# Tuning a minibinder against a Paenibacillus GAF domain protein

The target was a GAF domain-containing protein from Paenibacillus sp. GP183, and the sequence used may represent just one domain of it.

Target sequence: MNEIITDFQLIVEKLLQATQASRTTLRLDIPEQNCHVDAAVVEATAPGIPSIKVDTSLDQRKTPTYKFVVKNLCNLIQDDCINAEVSPPPELIQIYGTKAQMVGPLVKDNQLIGWVSVHFNISTRHWNEEDISALNDAKKRVMTCLEKYNWVK

Starting minibinder, 91 residues: SNLGEKLVTREELEAALAWLRSRLAAVEARLAGQDAPLPEQMETFIRKYAHSHGHGHSHGHLSPEEREALEILRARILKKISKVEEKLAAQ

Backbone model:
Amino acid sequence: MNEIITDFQLIVEKLLQATQASRTTLRLDIPEQNCHVDAAVVEATAPGIPSIKVDTSLDQRKTPTYKFVVKNLCNLIQDDCINAEVSPPPELIQIYGTKAQMVGPLVKDNQLIGWVSVHFNISTRHWNEEDISALNDAKKRVMTCLEKYNWVK
Amino acid sequence: SNLGEKLVTREELEAALAWLRSRLAAVEARLAGQDAPLPEQMETFIRKYAHSHGHGHSHGHLSPEEREALEILRARILKKISKVEEKLAAQ
Repeated sequence: MNEIITDFQLIVEKLLQATQASRTTLRLDIPEQNCHVDAAVVEATAPGIPSIKVDTSLDQRKTPTYKFVVKNLCNLIQDDCINAEVSPPPELIQIYGTKAQMVGPLVKDNQLIGWVSVHFNISTRHWNEEDISALNDAKKRVMTCLEKYNWVK
Repeated sequence: SNLGEKLVTREELEAALAWLRSRLAAVEARLAGQDAPLPEQMETFIRKYAHSHGHGHSHGHLSPEEREALEILRARILKKISKVEEKLAAQ
């Protein structure tokens, strides 16, 4: 169903615009819909920012990022990726140039079903209340969209 | 099967490959002794790697530790290129 993908794309594009970030992505773990987290479902990028949607080489479930969000079910907010306590994937920093990020888990019935990411490549960055609110709004819009199309119960 | 992989176009794969090859070329130029600048995050990785492995500076010549860090970056980039090439071949 391509309509849900169009809706997801609009959500991540709106989040990119609201935060003025470098990249936003949506990853889902919904096996019945053939969604597995190693491939992003949708991505939005600022001009000149490389796509990571094409890169499925990382086992997402083995990353410290995944382990944090699956355990805590709360946003991971990282103003400085190089010095973050929960280490982002090295290739995200070194190859793809990310300096700051937010990762917002999508949760249904206390189960992680995916996440929304926001990446900033220009500098380290303090993620303020408006940025975190925009992330939370995007998470809510994704959940509403999943319910609308019966991808979650 | 992964829906996200099905949504990736040939054009997106080709653009990613070009970008990764540009990154590879920069790393390989440094390994060959050229003064080509690398992105800040790569320079920071090289510097931190050299410090934690017993060498804290370089002035125009690669230390063994700096060369080792560059080889790590090269291997990571080559792995990603290989995966993109596999996807292109499957198109």

The site on the target included a helical stretch from Pro90 to Tyr96, with Gly97 to Lys99 just beyond it and a loop carrying Ile82 and Asn83 nearby. It also took in the loop from Pro50 to Ser57 and a patch around Asn34 to Val41. All structures and binding outcomes described here were computed, and none was measured in an experiment.

Each mutant was built from the best design so far, called the reference, and compared with it. The starting design was the first reference, and mutations were carried forward only when they improved predicted binding.

## 1. L3F

Leu3, in the binder's first helix, rested against target Cys35 and formed a backbone-to-backbone hydrogen bond with Asn34. The binder with L3F was predicted to bind less avidly than the reference.

Phe3 kept those contacts and also reached target Ile5 and Val41, but binder Ser1 lost its backbone hydrogen bond to target His36. The larger ring may have gained its extra packing by displacing the binder's N-terminus.

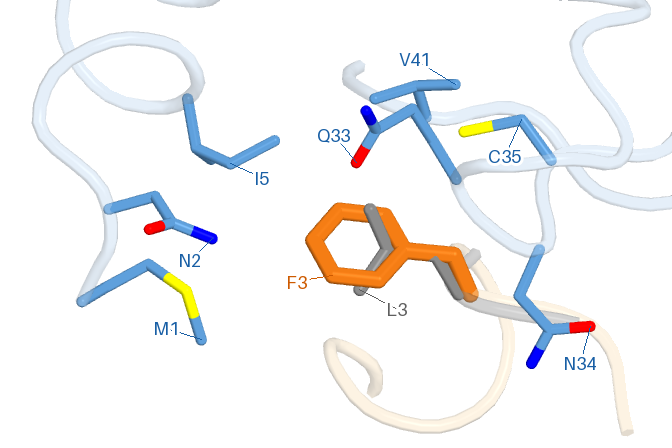
L3F near target Ile5, Asn34, Cys35 and Val41, with the old side chain in gray, the new one in orange and target residues in blue. These views use one predicted model apiece and draw its polar contacts as dashes; the description keeps to bonds found in a majority of the models.

## 2. Q41D and I77M

Binder Gln41, in helix 3, lay against target Ile93, Gly97 and Lys99 and hydrogen-bonded to the Gly97 backbone. Binder Ile77, in helix 4, touched target Ile95. Placed in the reference, the pair seemed unfavorable to modelled binding.

Met77 still met target Ile95, but Asp41 touched only Gly97. Binder Met42 and Leu73 lost target Gln94, although new packing appeared elsewhere. Aspartate's inability to donate a hydrogen bond to a backbone carbonyl may have mattered, but neither mutation was tested alone.

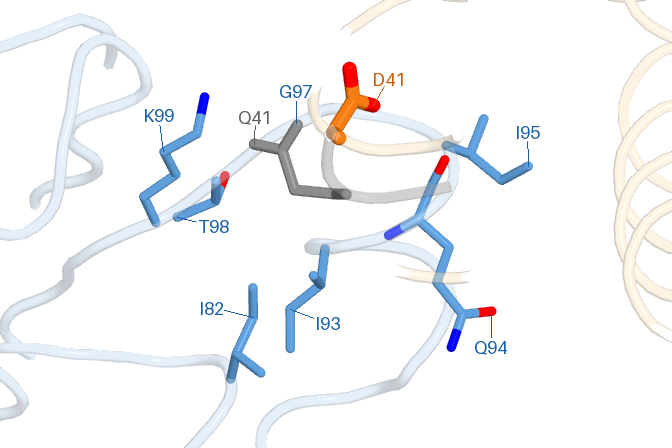
Q41D beside target Ile93, Gln94, Gly97 and Lys99.

## 3. L20F and L73K

Leu20, in binder helix 2, only grazed target Ile95 and Tyr96, while Leu73, in helix 4, leaned on target Gln94. The prediction made this pair a loser for binding.

Phe20 settled against target Tyr96, and Lys73 hydrogen-bonded to target Gln94. Meanwhile binder Arg76 lost its own bond to Gln94, and both it and binder Lys80 traded packing on target Glu91 for salt bridges. The new contacts possibly disturbed a better existing arrangement.

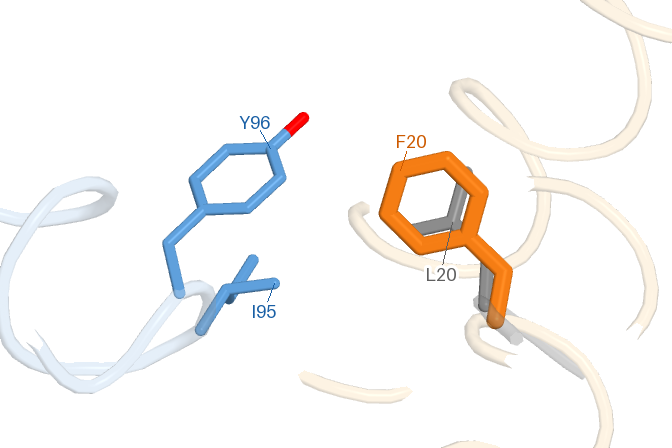
L20F next to target Ile95 and Tyr96.

## 4. K48N

Lys48, in binder helix 3, donated a hydrogen bond to target Asn83. With K48N in place, predicted binding stayed level.

The shorter Asn48 made no lasting contact with the target. The lost bond was probably worth little, as is common where water can satisfy the same polar groups.

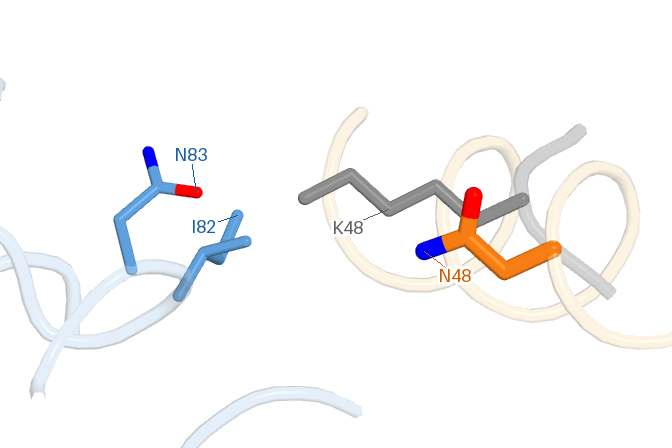
K48N with target Ile82 and Asn83.

## 5. L13Y and A16I

Leu13 and Ala16, on neighboring turns of binder helix 2, both touched target Val54. Against the reference, the double mutant lost on predicted affinity.

Tyr13 and Ile16 met the same valine without finding new partners, and binder Lys87 lost its hydrogen bond to target Thr56. The added bulk may have crowded a loop that the smaller residues already covered.

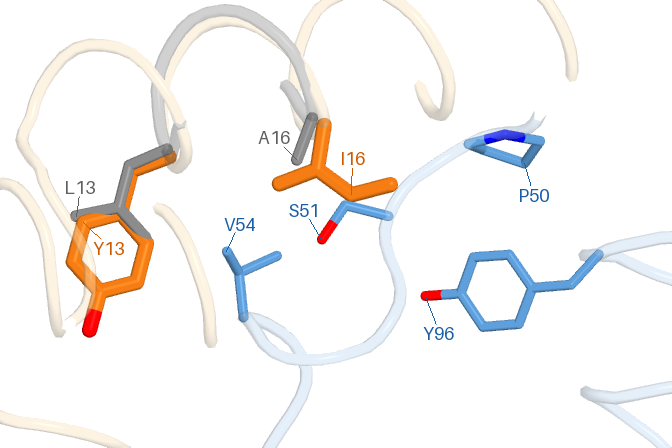
L13Y and A16I around target Pro50, Val54 and Tyr96.

## 6. K80F

Lys80, in binder helix 4, lay among target Asp55, Glu91, Ile95 and Tyr96, forming a salt bridge with Asp55 and a hydrogen bond to Ser57. The K80F mutant was predicted to bind far worse.

Phe80 touched all the same residues but could make neither polar interaction. Lysine likely suited this spot because its carbon chain covered hydrophobic neighbors while its charged tip complemented the acidic ones.

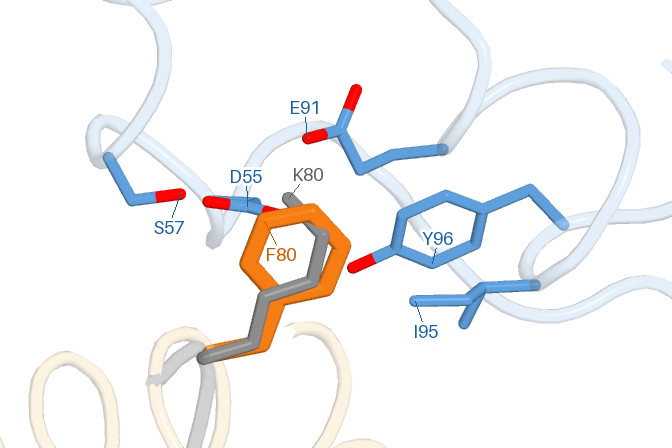
K80F among target Asp55, Ser57, Glu91, Ile95 and Tyr96.

## 7. Q41R

This mutation lengthened binder Gln41, which touched target Ile93 and Lys99 and bonded to the Gly97 backbone. The binder with Q41R was expected to bind about as avidly as the reference.

Arg41 lay against target Ile82, Ile93 and Lys99 without the backbone bond. Binder Met42 gained target Ile95 and binder Lys80 formed a salt bridge with target Glu91, while binder Leu73 left target Gln94. The gains and losses may have cancelled.

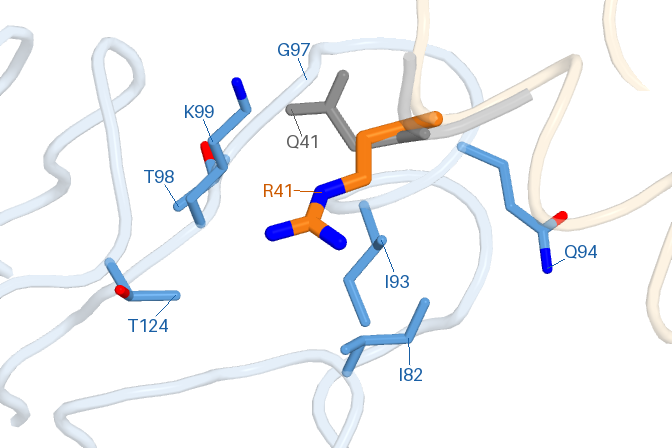
Q41R near target Ile82, Ile93, Gly97 and Lys99.

## 8. W19F

Trp19, in binder helix 2, covered a hydrophobic patch formed by target Pro50, Ile95 and Tyr96. In the model, W19F appeared favorable to binding, and this mutant became the reference.

Phe19 touched the same residues, so the contacts alone did not explain the gain. A smaller ring without the polar indole nitrogen perhaps fitted the patch more comfortably.

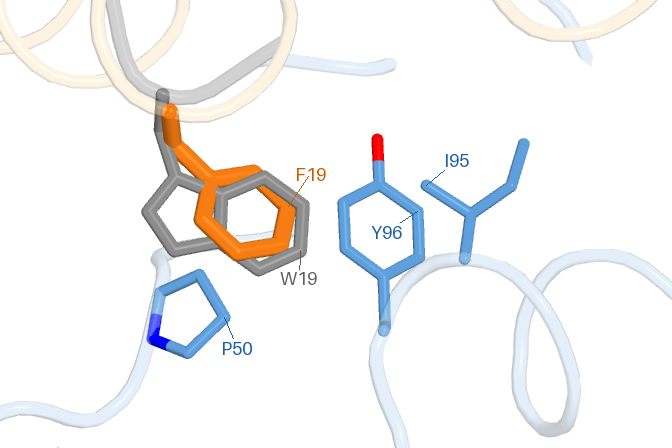
W19F against target Pro50, Ile95 and Tyr96.

## 9. Q41N and F45T

In binder helix 3, Gln41 bonded to the backbone of target Gly97, and Phe45, a turn away, rested on target Gln94. The pair was a predicted winner for binding and joined W19F in the new reference.

Asn41 hydrogen-bonded to the backbones of target Ile93, Gly97 and Thr98, as well as to Lys99. Thr45 touched target Ile82 and Gln94 and hydrogen-bonded to the latter, and binder Lys48 gained a bond to the target's Ile82 backbone. The shorter polar side chains plausibly let helix 3 seat more closely, though their contributions could not be separated.

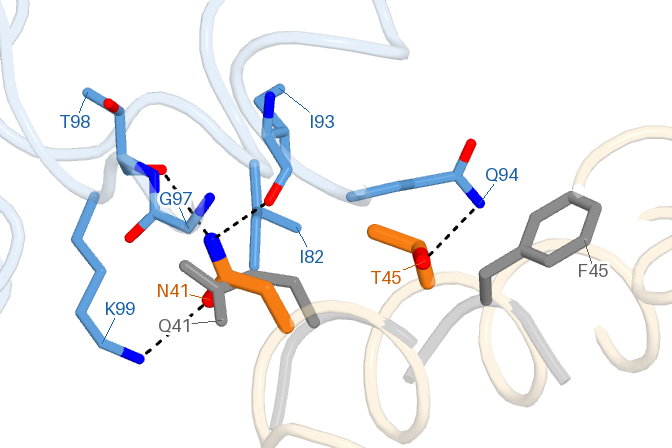
Q41N and F45T with target Ile82, Ile93, Gln94, Gly97, Thr98 and Lys99.

## 10. L73A

This mutation trimmed binder Leu73, which leaned on target Gln94. With L73A in place, computed binding held roughly steady.

Ala73 scarcely reached Gln94, and binder Thr45 lost its packing against target Ile82 and Gln94. The leucine's bulk was apparently dispensable, but with no gain from removing it, Leu73 stayed.

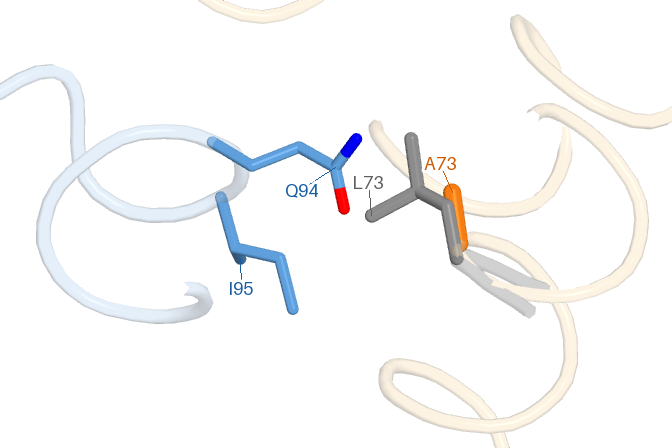
L73A beside target Gln94 and Ile95.

## 11. R76F and K79V

In this reference, Arg76 of binder helix 4 lay against target Pro90 and Glu91, with a salt bridge to Glu91 and a hydrogen bond to Gln94. Binder Lys79 only brushed target Ser57. The double mutant lost to the reference on modelled affinity.

Phe76 touched target Pro90, Glu91 and Ile95 without polar bonds, and Val79 had no stable partner. Binder Arg23 lost a bond to the backbone of target Ile95, and binder Asn41 shifted a backbone bond from target Gly97 to Gln94. Given how little Lys79 had touched, losing the arginine seemed the likelier cause.

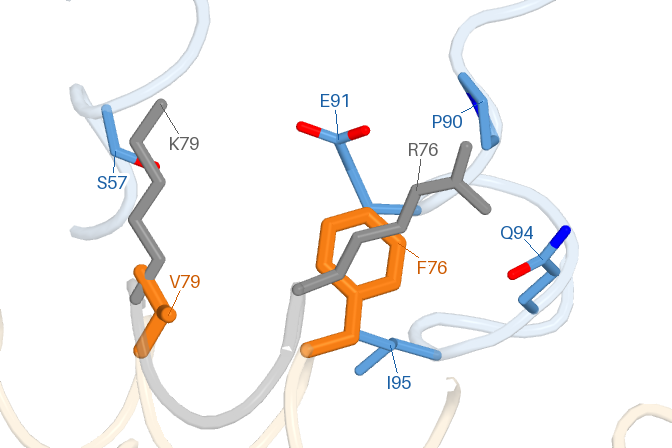
R76F and K79V near target Ser57, Pro90, Glu91, Gln94 and Ile95.

## 12. G4T and F19L

Gly4, in binder helix 1, sat at the fringe of target Ala39, Ala40 and Val41, while binder Phe19 covered target Pro50, Ile95 and Tyr96. This mutant was computed to bind far worse.

Thr4 pressed against target Ala40 and Val41 and bonded to the Ala40 backbone, but binder Asn2 lost its packing on target His36, and binder Glu5 let go of target Thr56. Leu19 no longer reached target Ile95. A displaced first helix, a poorly covered hydrophobic patch or both could have been responsible.

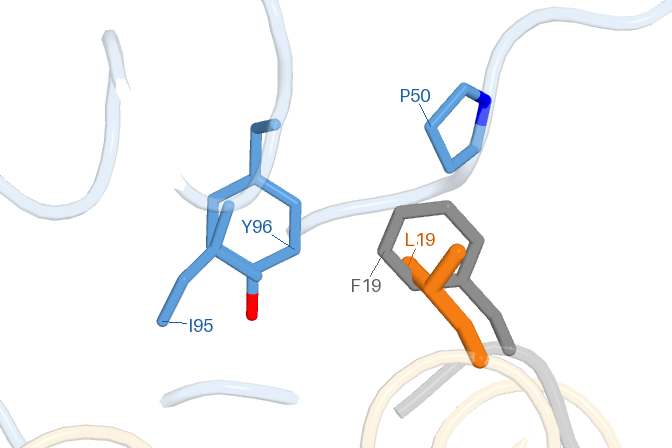
F19L facing target Pro50, Ile95 and Tyr96.

## 13. F19L and R76Y

Binder Phe19 occupied the hydrophobic patch, and binder Arg76 made polar bonds to target Glu91 and Gln94. The binder with F19L and R76Y was predicted to bind far less avidly than the reference.

The mutant could not be placed reliably on the target, so its contacts were unknown. Both mutants containing Leu19 fared very poorly, which suggested a need for an aromatic ring there, although F19L was never tested alone.

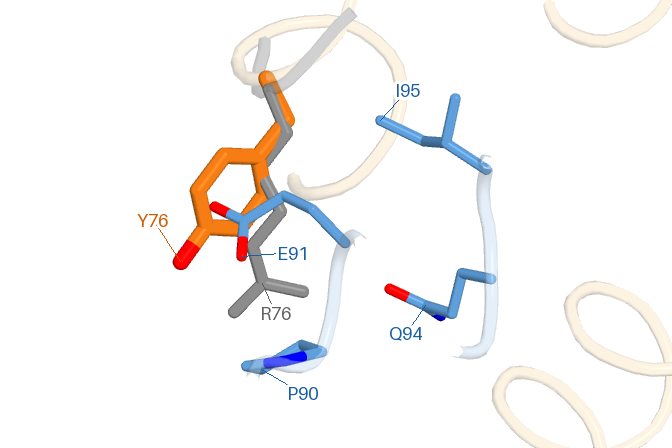
R76Y, overlaid on the reference pose, with target Pro90, Glu91, Gln94 and Ile95.

## 14. G4A

This mutation added a methyl group to binder Gly4, which skimmed target Ala39 to Val41. G4A seemed inconsequential for predicted binding.

Ala4 touched target Ala39 and binder Lys87 gained packing on target Thr56, while binder Ala16 lost target Val54. There appeared to be room for a small side chain, but no net reward for one.

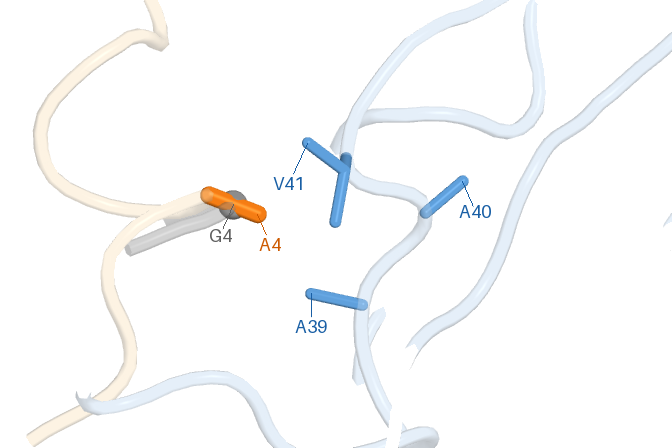
G4A alongside target Ala39, Ala40 and Val41.

## 15. N2R

Asn2, in the binder's N-terminal loop, rested on target His36 and hydrogen-bonded to its backbone. By prediction, N2R was neutral for binding.

Arg2 touched target His36 and Ala39 and formed a salt bridge with Asp38, and binder Leu3 reached target Trp151. These additions may merely have repaid the lost backbone bond.

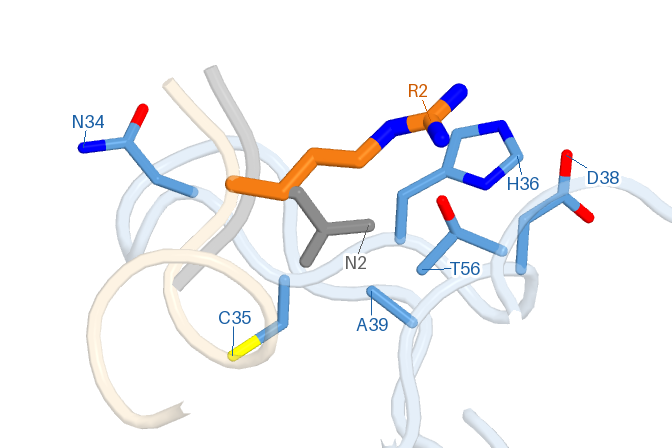
N2R near target His36, Asp38 and Ala39.

## 16. R76F

Here binder Arg76, the polar partner of target Glu91 and Gln94, was replaced on its own. With R76F in place, predicted binding fell.

Phe76 again met target Pro90, Glu91 and Ile95, and the backbone bonds made by binder Arg23 and Asn41 changed as in mutant 11. R76F was therefore enough to cause a loss without K79V, probably because extra hydrophobic contact could not replace the arginine's charge and hydrogen bonding.

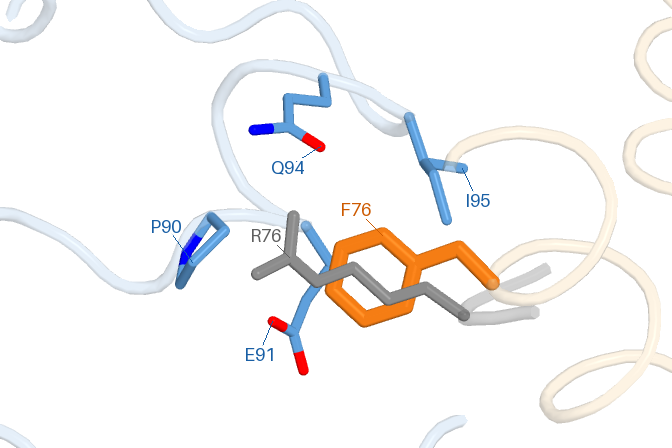
R76F against target Pro90, Glu91, Gln94 and Ile95.

## 17. E5D

Glu5, in binder helix 1, touched target Thr56 and hydrogen-bonded to it. The E5D mutant roughly tied with the reference on computed affinity.

The shorter Asp5 kept the charge but made only glancing contact with target Ala39 and Thr56. That hydrogen bond apparently contributed little.

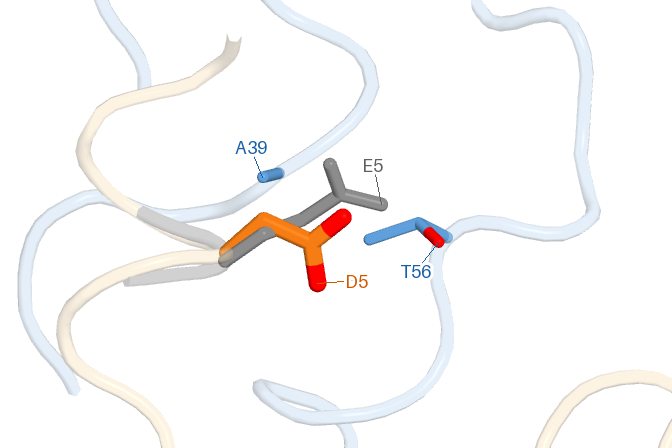
E5D with target Ala39 and Thr56.

## 18. E5Y and E40F

Binder Glu5 bonded to target Thr56, and Glu40, in binder helix 3, formed a salt bridge with target Lys99. The double mutant was predicted to bind far worse.

No trustworthy bound structure emerged. Since E5D had given up the Thr56 bond at little cost, the lost salt bridge was a reasonable suspect, but either new ring or the lost charge at binder position 5 could also have been to blame.

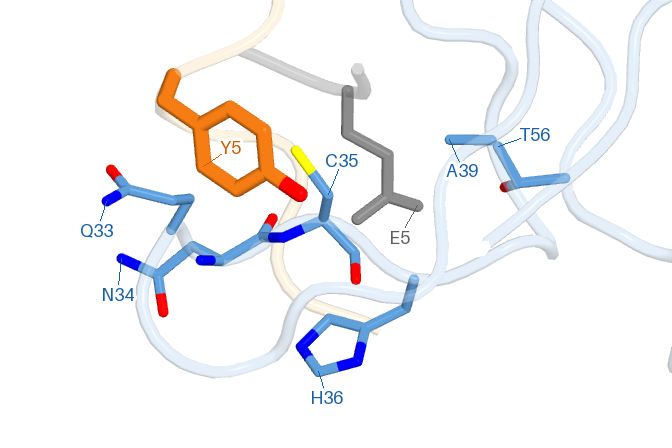
E5Y, overlaid on the reference pose, near target Asn34, His36, Ala39 and Thr56.

## What this target wants from a binder

The best design was mutant 9, carrying W19F, Q41N and F45T. Its predicted binding was far better than that of the starting design, and its interface was modelled with confidence.

Final sequence: SNLGEKLVTREELEAALAFLRSRLAAVEARLAGQDAPLPENMETTIRKYAHSHGHGHSHGHLSPEEREALEILRARILKKISKVEEKLAAQ

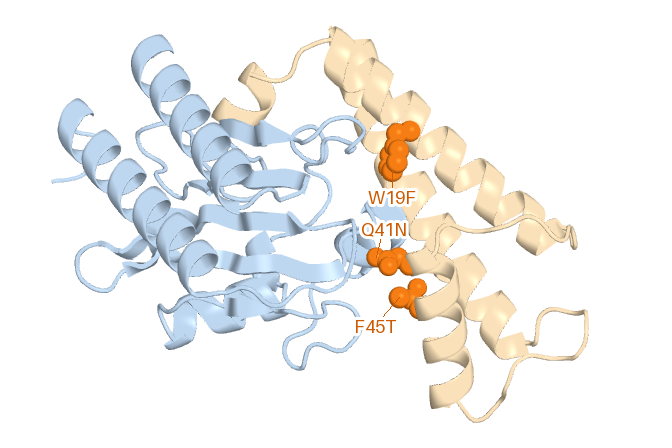
The final complex, with the target in pale blue, the binder in pale orange and the side chains introduced by W19F, Q41N and F45T as orange spheres.

The predictions favored a compact aromatic residue at binder position 19, over target Pro50, Ile95 and Tyr96, with phenylalanine preferred to tryptophan. In binder helix 3 they favored the short polar pair Asn41 and Thr45, which bonded to the backbone and side chains of the target between Ile93 and Lys99. In helix 4 they favored long, positively charged side chains, with Arg76 facing target Glu91 and Gln94 and, above all, Lys80 facing target Asp55 and Ser57. Keeping binder Glu40 opposite target Lys99 also looked prudent, on less direct evidence.

The predictions disfavored phenylalanine at binder positions 3, 76 and 80. Paired mutations further cautioned against leucine at position 19 and extra bulk around target Val54. Binder positions 2, 4, 5, 48 and 73 each tolerated a single substitution without improving. Added contact was a poor guide on its own, since every mutation that was carried forward made its side chain smaller.